The target was a YjfI family protein from Comamonas, or possibly one domain of it. The binding site lay across a group of strands, with adjoining loops and helices at its edges. Nothing was tested at the bench: all structures and all effects on binding are model predictions.

Target sequence: MESSKHHYRSIQALAEELGASALAREGKLQIELLEGAETSVLVTLSDFGDLPVHLALSGEQLVVEAFLWPANQVRDGAGLNAQILRLQKLFPFTTMALEPLARGGEGYVMFAAMRANSSTDDILAEILILADSVIQATEALAPYLTLAQV

Starting minibinder, 93 residues: SKSVLDKIKEYLETKDEDIREEILENIKDYLEEKGQEDLYDEVIEALDNPKYLEAVEDYIYYRNNKFGPINEEESDKISLRKLIYMVKYIANR

Co-folded model of the target and the binder:
Amino acid sequence: MESSKHHYRSIQALAEELGASALAREGKLQIELLEGAETSVLVTLSDFGDLPVHLALSGEQLVVEAFLWPANQVRDGAGLNAQILRLQKLFPFTTMALEPLARGGEGYVMFAAMRANSSTDDILAEILILADSVIQATEALAPYLTLAQV
Amino acid sequence: SKSVLDKIKEYLETKDEDIREEILENIKDYLEEKGQEDLYDEVIEALDNPKYLEAVEDYIYYRNNKFGPINEEESDKISLRKLIYMVKYIANR
């Protein structure tokens, strides 16, 4: 018997599956294909302030990723990085990392990687876990952010 | 016509208030389409701090560098969306 975990779907098929979900039909997730050099999926989470979450296939892996903030808006980068490492176990399903930006700087991201043939339900759960983790990490790390009020 | 992202880049270099007003009109149109006009005053206040628009520019660079460039319409849409997220979840936290 064929199972969905054995067959790799395209990024277009994934967008279609996510768009058919109950959450998408309720308007809690907006699913879009972003056409470019490589096609990716944008998931916008209305219950999380329209947080954008990017999905891309990379070989046998699906990457689920959100941009947090640029490093130039952090008031103590070394302190923040140490605190991220101390808090690592509180966010066991996601990873914070640095990515290159224009102007030679870096930006903070939060991501998860999972098998490309994961079920749609597992992918939806990971998207929601990532979104919740982004909000929780932002609140916990707000003292390091120059954009946060007080 | 000039894209929202190009307006953001130009405003950050010049601080030209006419460009800021053009960005605000794009935001106003976006908020009207989404039925979120109640956020307009918060967005106006946020744009007094140029770091919000800097973060939008950095977000778009990150996204394009990681996942490949996208067309201008999609870029503008996600730029406005990212700004609104920051206003909702960073400015008020």
């Amino acid at each position: 018997m064929e199972s969905s975990k054995h067959h790799y779907r395209s990024i277009q098929a994934l967008a279609e599956e996510l768009g058919a979900s109950a959450l998408a039909r309720e308007g809690k997730l907006q699913i879009e294909l972003l056409e470019g050099a490589e096609t990716s999926v944008l998931v916008t989470l209305s219950d999380f302030g329209d947080l954008p979450v990017h999905l891309a296939l990379s070989g046998e892996q699906l990457v689920v990723e959100a941009f947090l903030w640029p490093a130039n808006q952090v008031r103590d980068g070394a302190g923040l990085n140490a605190q991220i490492l101390r808090l690592q176990k509180l966010f066991p399903f996601t990873t914070m990392a640095l990515e290159p930006l224009a102007r030679g700087g870096e930006g903070y991201v939060m991501f998860a990687a999972m098998r490309a043939n994961s079920s749609t339900d597992d992918i939806l759960a990971e998207i929601l876990i990532l979104a919740d983790s982004v909000i929780q990490a932002t609140e916990a790390l707000a003292p390091y952010l120059t954009l946060a009020q007080v | 016509s000039k894209s929202v992202l190009d307006k953001i880049k130009e405003y950050l270099e010049t601080k030209d208030e006419d460009i800021r007003e053009e960005i605000l009109e794009n935001i106003k149109d976006y908020l009207e389409e989404k039925g979120q006009e109640d956020l307009y005053d918060e967005v106006i206040e946020a744009l007094d701090n140029p770091k919000y628009l800097e973060a939008v520019e950095d977000y778009i660079y990150y996204r394009n560098n990681k996942f490949g460039p996208i067309n201008e319409e999609e870029s503008d849409k996600i730029s406005l969306r990212k700004l609104i997220y920051m206003v909702k979840y960073i400015a008020n936290r």

The binder's fourth helix lay against target His54, Glu65, Phe67 and Leu101, while its fifth ran from target Glu32 toward Gly49 and Ile135. Each mutant was compared with the parent, meaning the best design so far, and was discarded unless it ranked higher.

Y85I ranked far lower than the parent. In the fifth helix, Tyr85 had rested against target Gly49, Asp50, Leu51 and Ile135, whereas the mutant could not be placed reliably. A shorter, β-branched side chain probably could not cover the same surface as the ring.

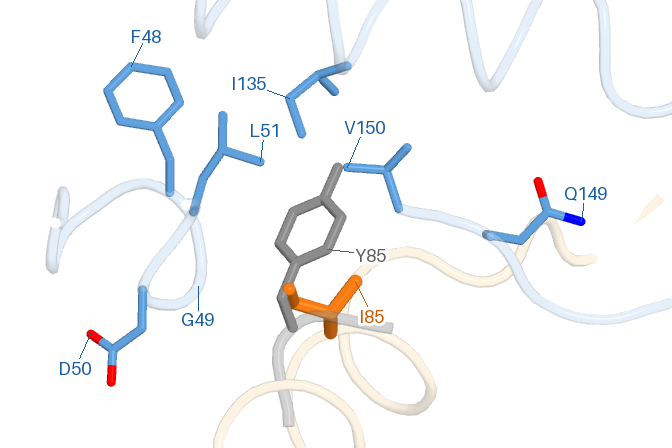
Y85I near target Gly49, Asp50, Leu51 and Ile135, with the old side chain gray, the new one orange and target residues blue. These views use one predicted model apiece and draw its polar contacts as dashes; only those that persist from model to model count as bonds in the text.

Y62A decreased predicted affinity. Tyr62, in the fourth helix, had hydrogen-bonded to target Glu65 and also touched Phe67, Glu99 and Val109. Alanine reached only Phe67, which suggested that a methyl group left this patch underfilled.

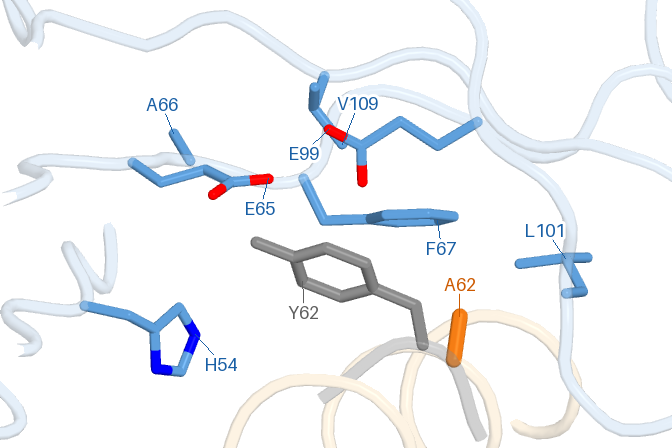
Y62A with target Glu65, Phe67, Glu99 and Val109.

For K66Y, the predicted effect was strongly negative. Lys66, one helical turn beyond Tyr62, had formed salt bridges with target Glu65 and Glu99. Tyrosine offered no positive charge to this acidic pair, a likely reason why no dependable complex was obtained.

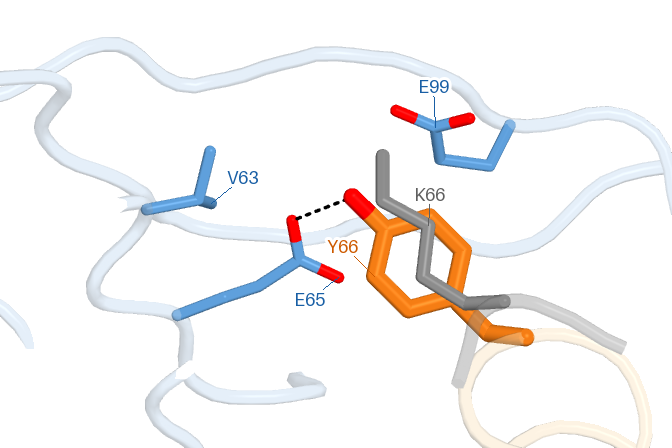
K66Y beside target Glu65 and Glu99.

Y59M/P69Y/Y89R ranked much lower, and its binding mode was uncertain. Tyr59 had lain against target Pro52, His54 and Phe67, with a hydrogen bond to His54. Tyr89 had covered target Phe48, Gly49 and Ile135 and hydrogen-bonded to the Asp47 backbone, while the loop residue Pro69 only grazed target Gly36 and Ala37. Losing either tyrosine could have been costly, but the replacements were not separated.

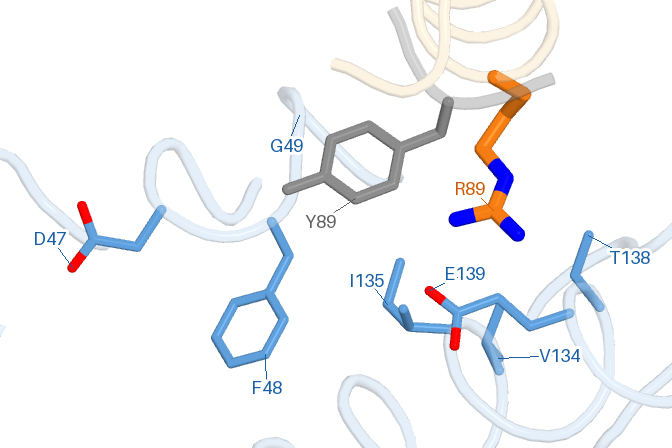
Y89R with target Asp47, Phe48, Gly49 and Ile135.

With K66M, predicted affinity fell sharply and the model found no convincing complex. Methionine resembles lysine in length and flexibility but cannot form salt bridges with target Glu65 and Glu99. Together with the tyrosine mutant, this pointed to charge as the requirement at position 66.

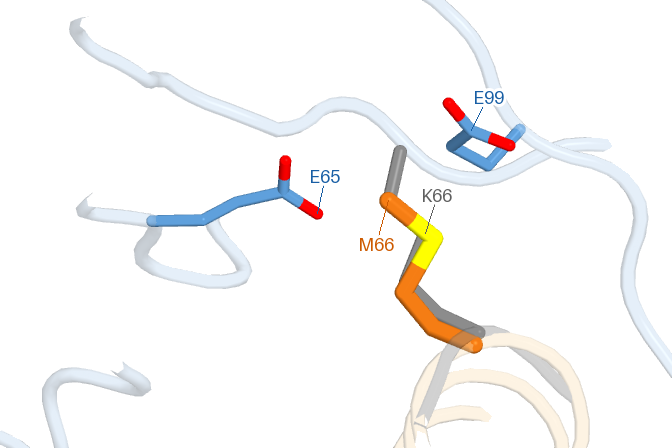
K66M beside target Glu65 and Glu99.

E57D/D58N/F67L had a large negative predicted effect, leaving no reliable arrangement to inspect. In the parent, Glu57 and Asp58 had both paired with target Arg103, and Asp58 also touched Pro70 and Leu101. Binder Phe67 had contacted target His54, Ala56 and Glu65. The mutant shortened one acid, neutralized the other and removed a ring, so no single cause could be assigned.

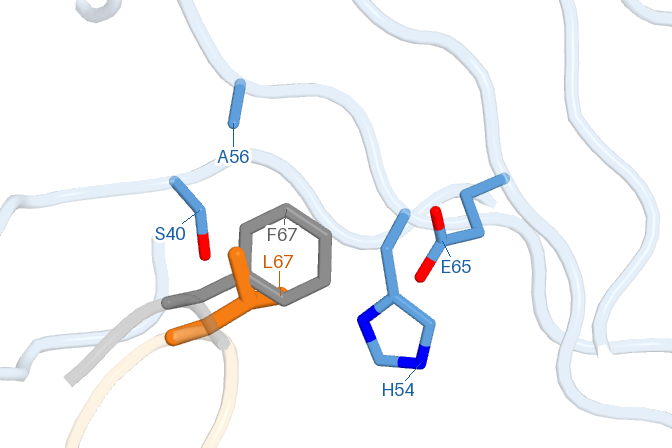
F67L with target Ser40, His54, Ala56 and Glu65.

K88R left predicted affinity essentially unchanged. Arginine preserved the contact that Lys88 had made from the fifth helix to target Gly49, but not the salt bridge to Asp50. That ion pair therefore appeared to contribute little.

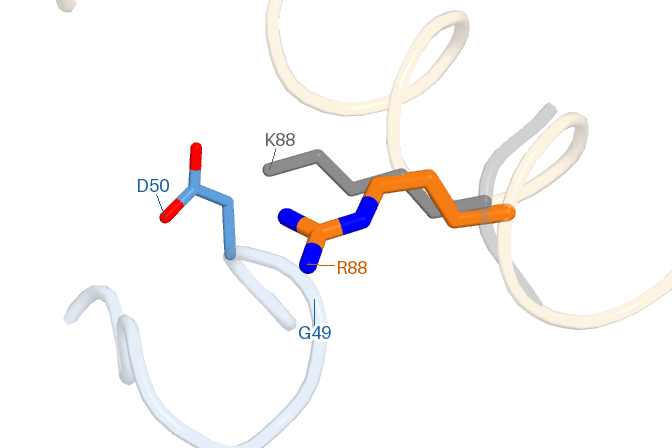
K88R next to target Gly49 and Asp50.

Y59K/F67N/Y89E ranked far below the parent and could not be positioned with confidence. Charged or polar groups replaced the binder's rings beside target Pro52, Ala56 and Phe48, respectively. These largely nonpolar surfaces plausibly suited the aromatics better, although the individual effects remained unknown.

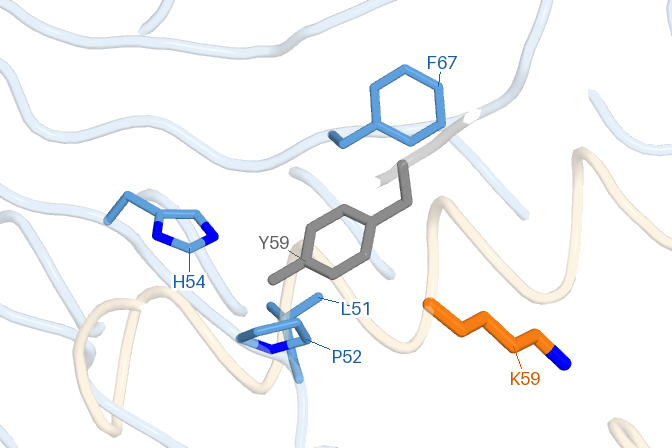
Y59K, with the mutant laid onto the parent's pose, near target Pro52, His54 and Phe67.

The predicted effect of K77A was negative. Lys77, in the fifth helix, had formed a salt bridge with target Glu32, and alanine made no persistent contact. The hydrogen bond from binder Arg63 to target Ser40 also disappeared, so the cost may have extended beyond the lost charge pair.

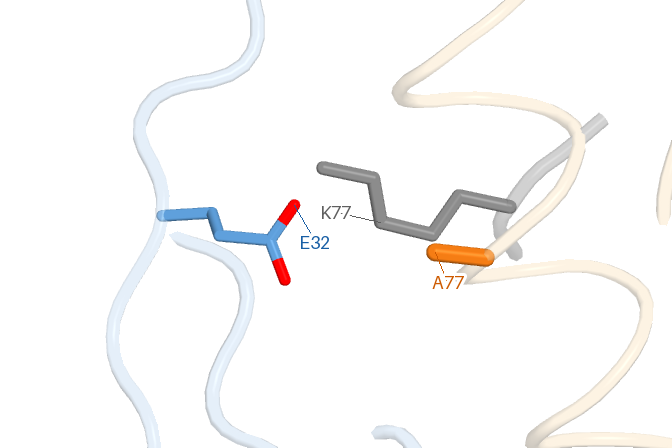
K77A opposite target Glu32.

Y61L/Y62M/I90W ranked lower. Leu61 touched target Arg103 in place of Leu101 and Ala102. Met62 contacted target Phe67, Leu101 and Gly107 but gave up Glu65, Glu99 and Val109. In the fifth helix, Trp90 kept the isoleucine's contact with target Leu147 and added Trp69 and Thr138. The loss of the ring at position 62 was a plausible cause, given the alanine result, but was not isolated here.

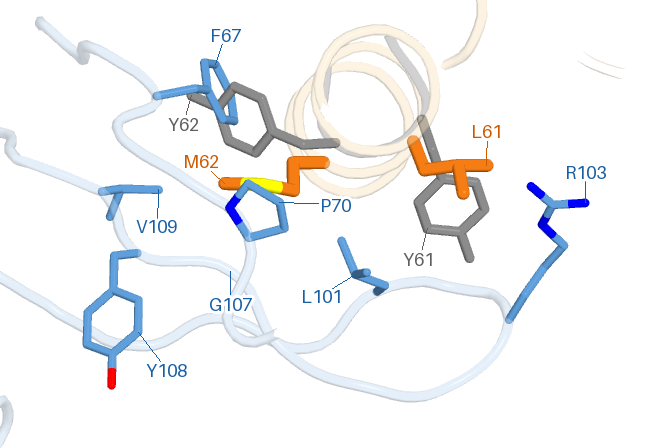
Y62M and Y61L with target Phe67, Leu101, Arg103, Gly107 and Val109.

Y62I greatly decreased predicted affinity, and no trustworthy complex emerged. Isoleucine lacks the flat ring and hydroxyl that tyrosine had presented to target Phe67 and Glu65. Since it fared worse than alanine, lost bulk could not be the whole explanation; its β-branching may have fitted the helix or the patch poorly.

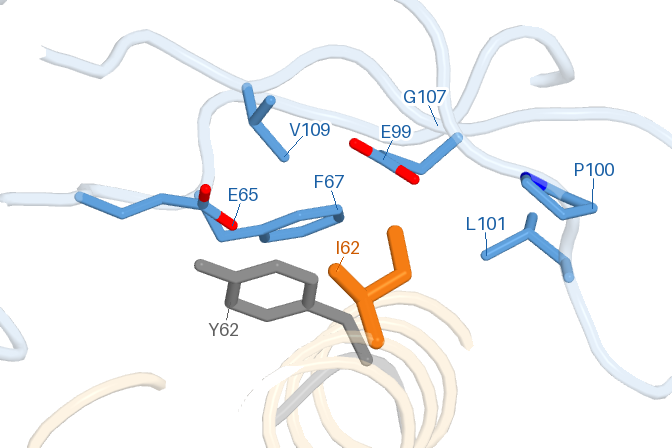
Y62I with target Glu65, Phe67, Glu99 and Val109.

Y62W increased predicted affinity and became the parent. Tryptophan kept contact with target Glu65, Phe67 and Val109, extended to His54, and hydrogen-bonded to Glu99 instead of Glu65. The gain came even though binder Glu57 and Asp58 lost their salt bridges to target Arg103. Taken together, the replacements at position 62 suggested a preference for a broad aromatic that can donate a hydrogen bond.

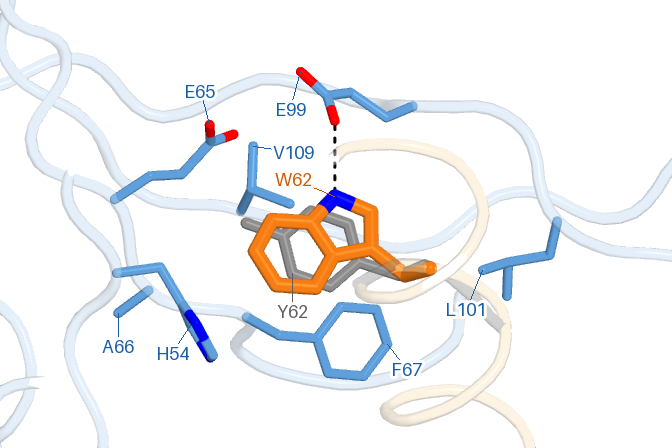
Y62W with target His54, Glu65, Phe67, Glu99 and Val109.

D58Y ranked higher than the Trp62 parent and was carried forward. Asp58, no longer paired with target Arg103, had been touching Pro70 and Leu101. Tyrosine retained both contacts and reached target Asn72 with a hydrogen bond, while binder Glu54 gained one to target Gln73. A ring probably suited the proline and leucine surfaces better than an unpaired carboxylate did.

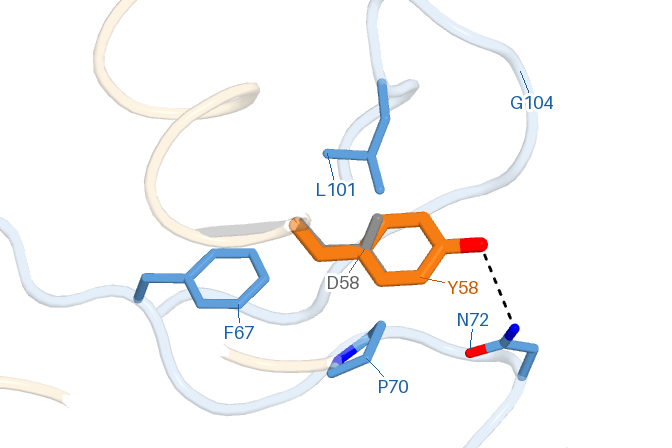
D58Y with target Phe67, Pro70, Asn72 and Leu101.

For L5Y/E74S/R81K, the predicted effect was positive, and all three replacements entered the parent. Position 5, in the first helix, had no lasting target contact before or after. In the fifth helix, Glu74 had touched target Leu34 but sat close to the like-charged Glu32; serine removed that charge and only brushed Leu34. Lys81 preserved the arginine's salt bridge to target Glu32 and hydrogen bond to Thr44, and added a hydrogen bond to Gln30. Either reduced repulsion or the new bond could have helped, but neither was tested alone.

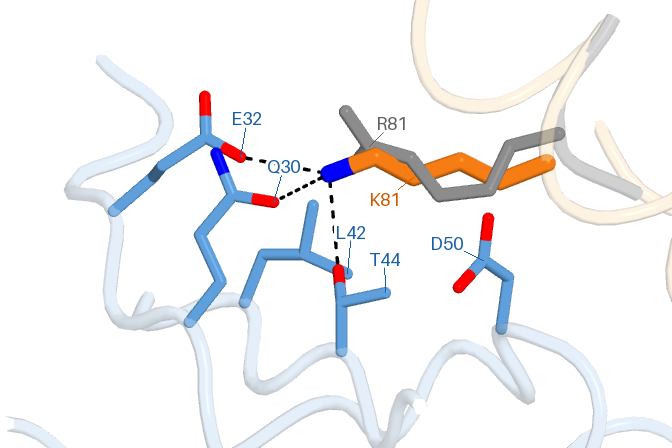
R81K with target Gln30, Glu32 and Thr44.

Y61D ranked about level with the parent and was not kept. In the fourth helix, Tyr61 had rested on target Leu101 and Arg103 and hydrogen-bonded to the Arg103 backbone. Aspartate exchanged the Leu101 contact and the hydrogen bond for a salt bridge to Arg103, apparently an even trade.

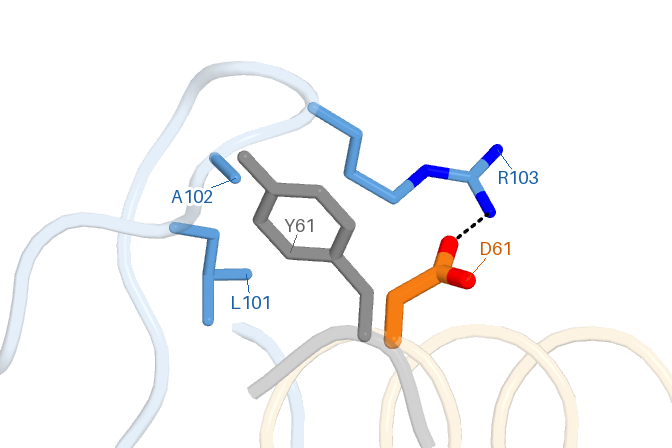
Y61D with target Leu101, Ala102 and Arg103.

The best design overall was L5Y/D58Y/Y62W/E74S/R81K. It ranked far higher than the starting design, and its interface was predicted with confidence.

Final sequence: SKSVYDKIKEYLETKDEDIREEILENIKDYLEEKGQEDLYDEVIEALDNPKYLEAVEYYIYWRNNKFGPINEESSDKISLKKLIYMVKYIANR

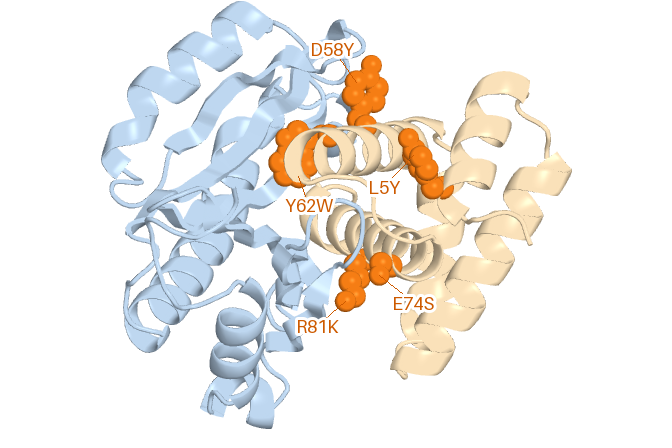
The whole final complex, with the target pale blue, the binder pale orange and side chains that differ from the start shown as orange spheres.

The predictions favored a binder that combined aromatic coverage with well-placed positive charges. The clearest preferences were tryptophan at position 62, over target His54, Phe67 and Val109; tyrosine at 58, beside target Pro70 and Asn72; and tyrosine at 85, against target Leu51 and Ile135. Lysine was preferred at 66, facing target Glu65 and Glu99, and at 77, facing target Glu32. Binder Tyr59, Phe67 and Tyr89 also appeared worth keeping, and Ser74 with Lys81 suited the Glu32 region, but that evidence came only from combined replacements. Positions 61 and 88 tolerated aspartate and arginine, respectively, without predicted gain. The predictions argued against small or aliphatic side chains at 62, isoleucine at 85, loss of charge at 66 or 77 and, more tentatively, an acid close to target Glu32.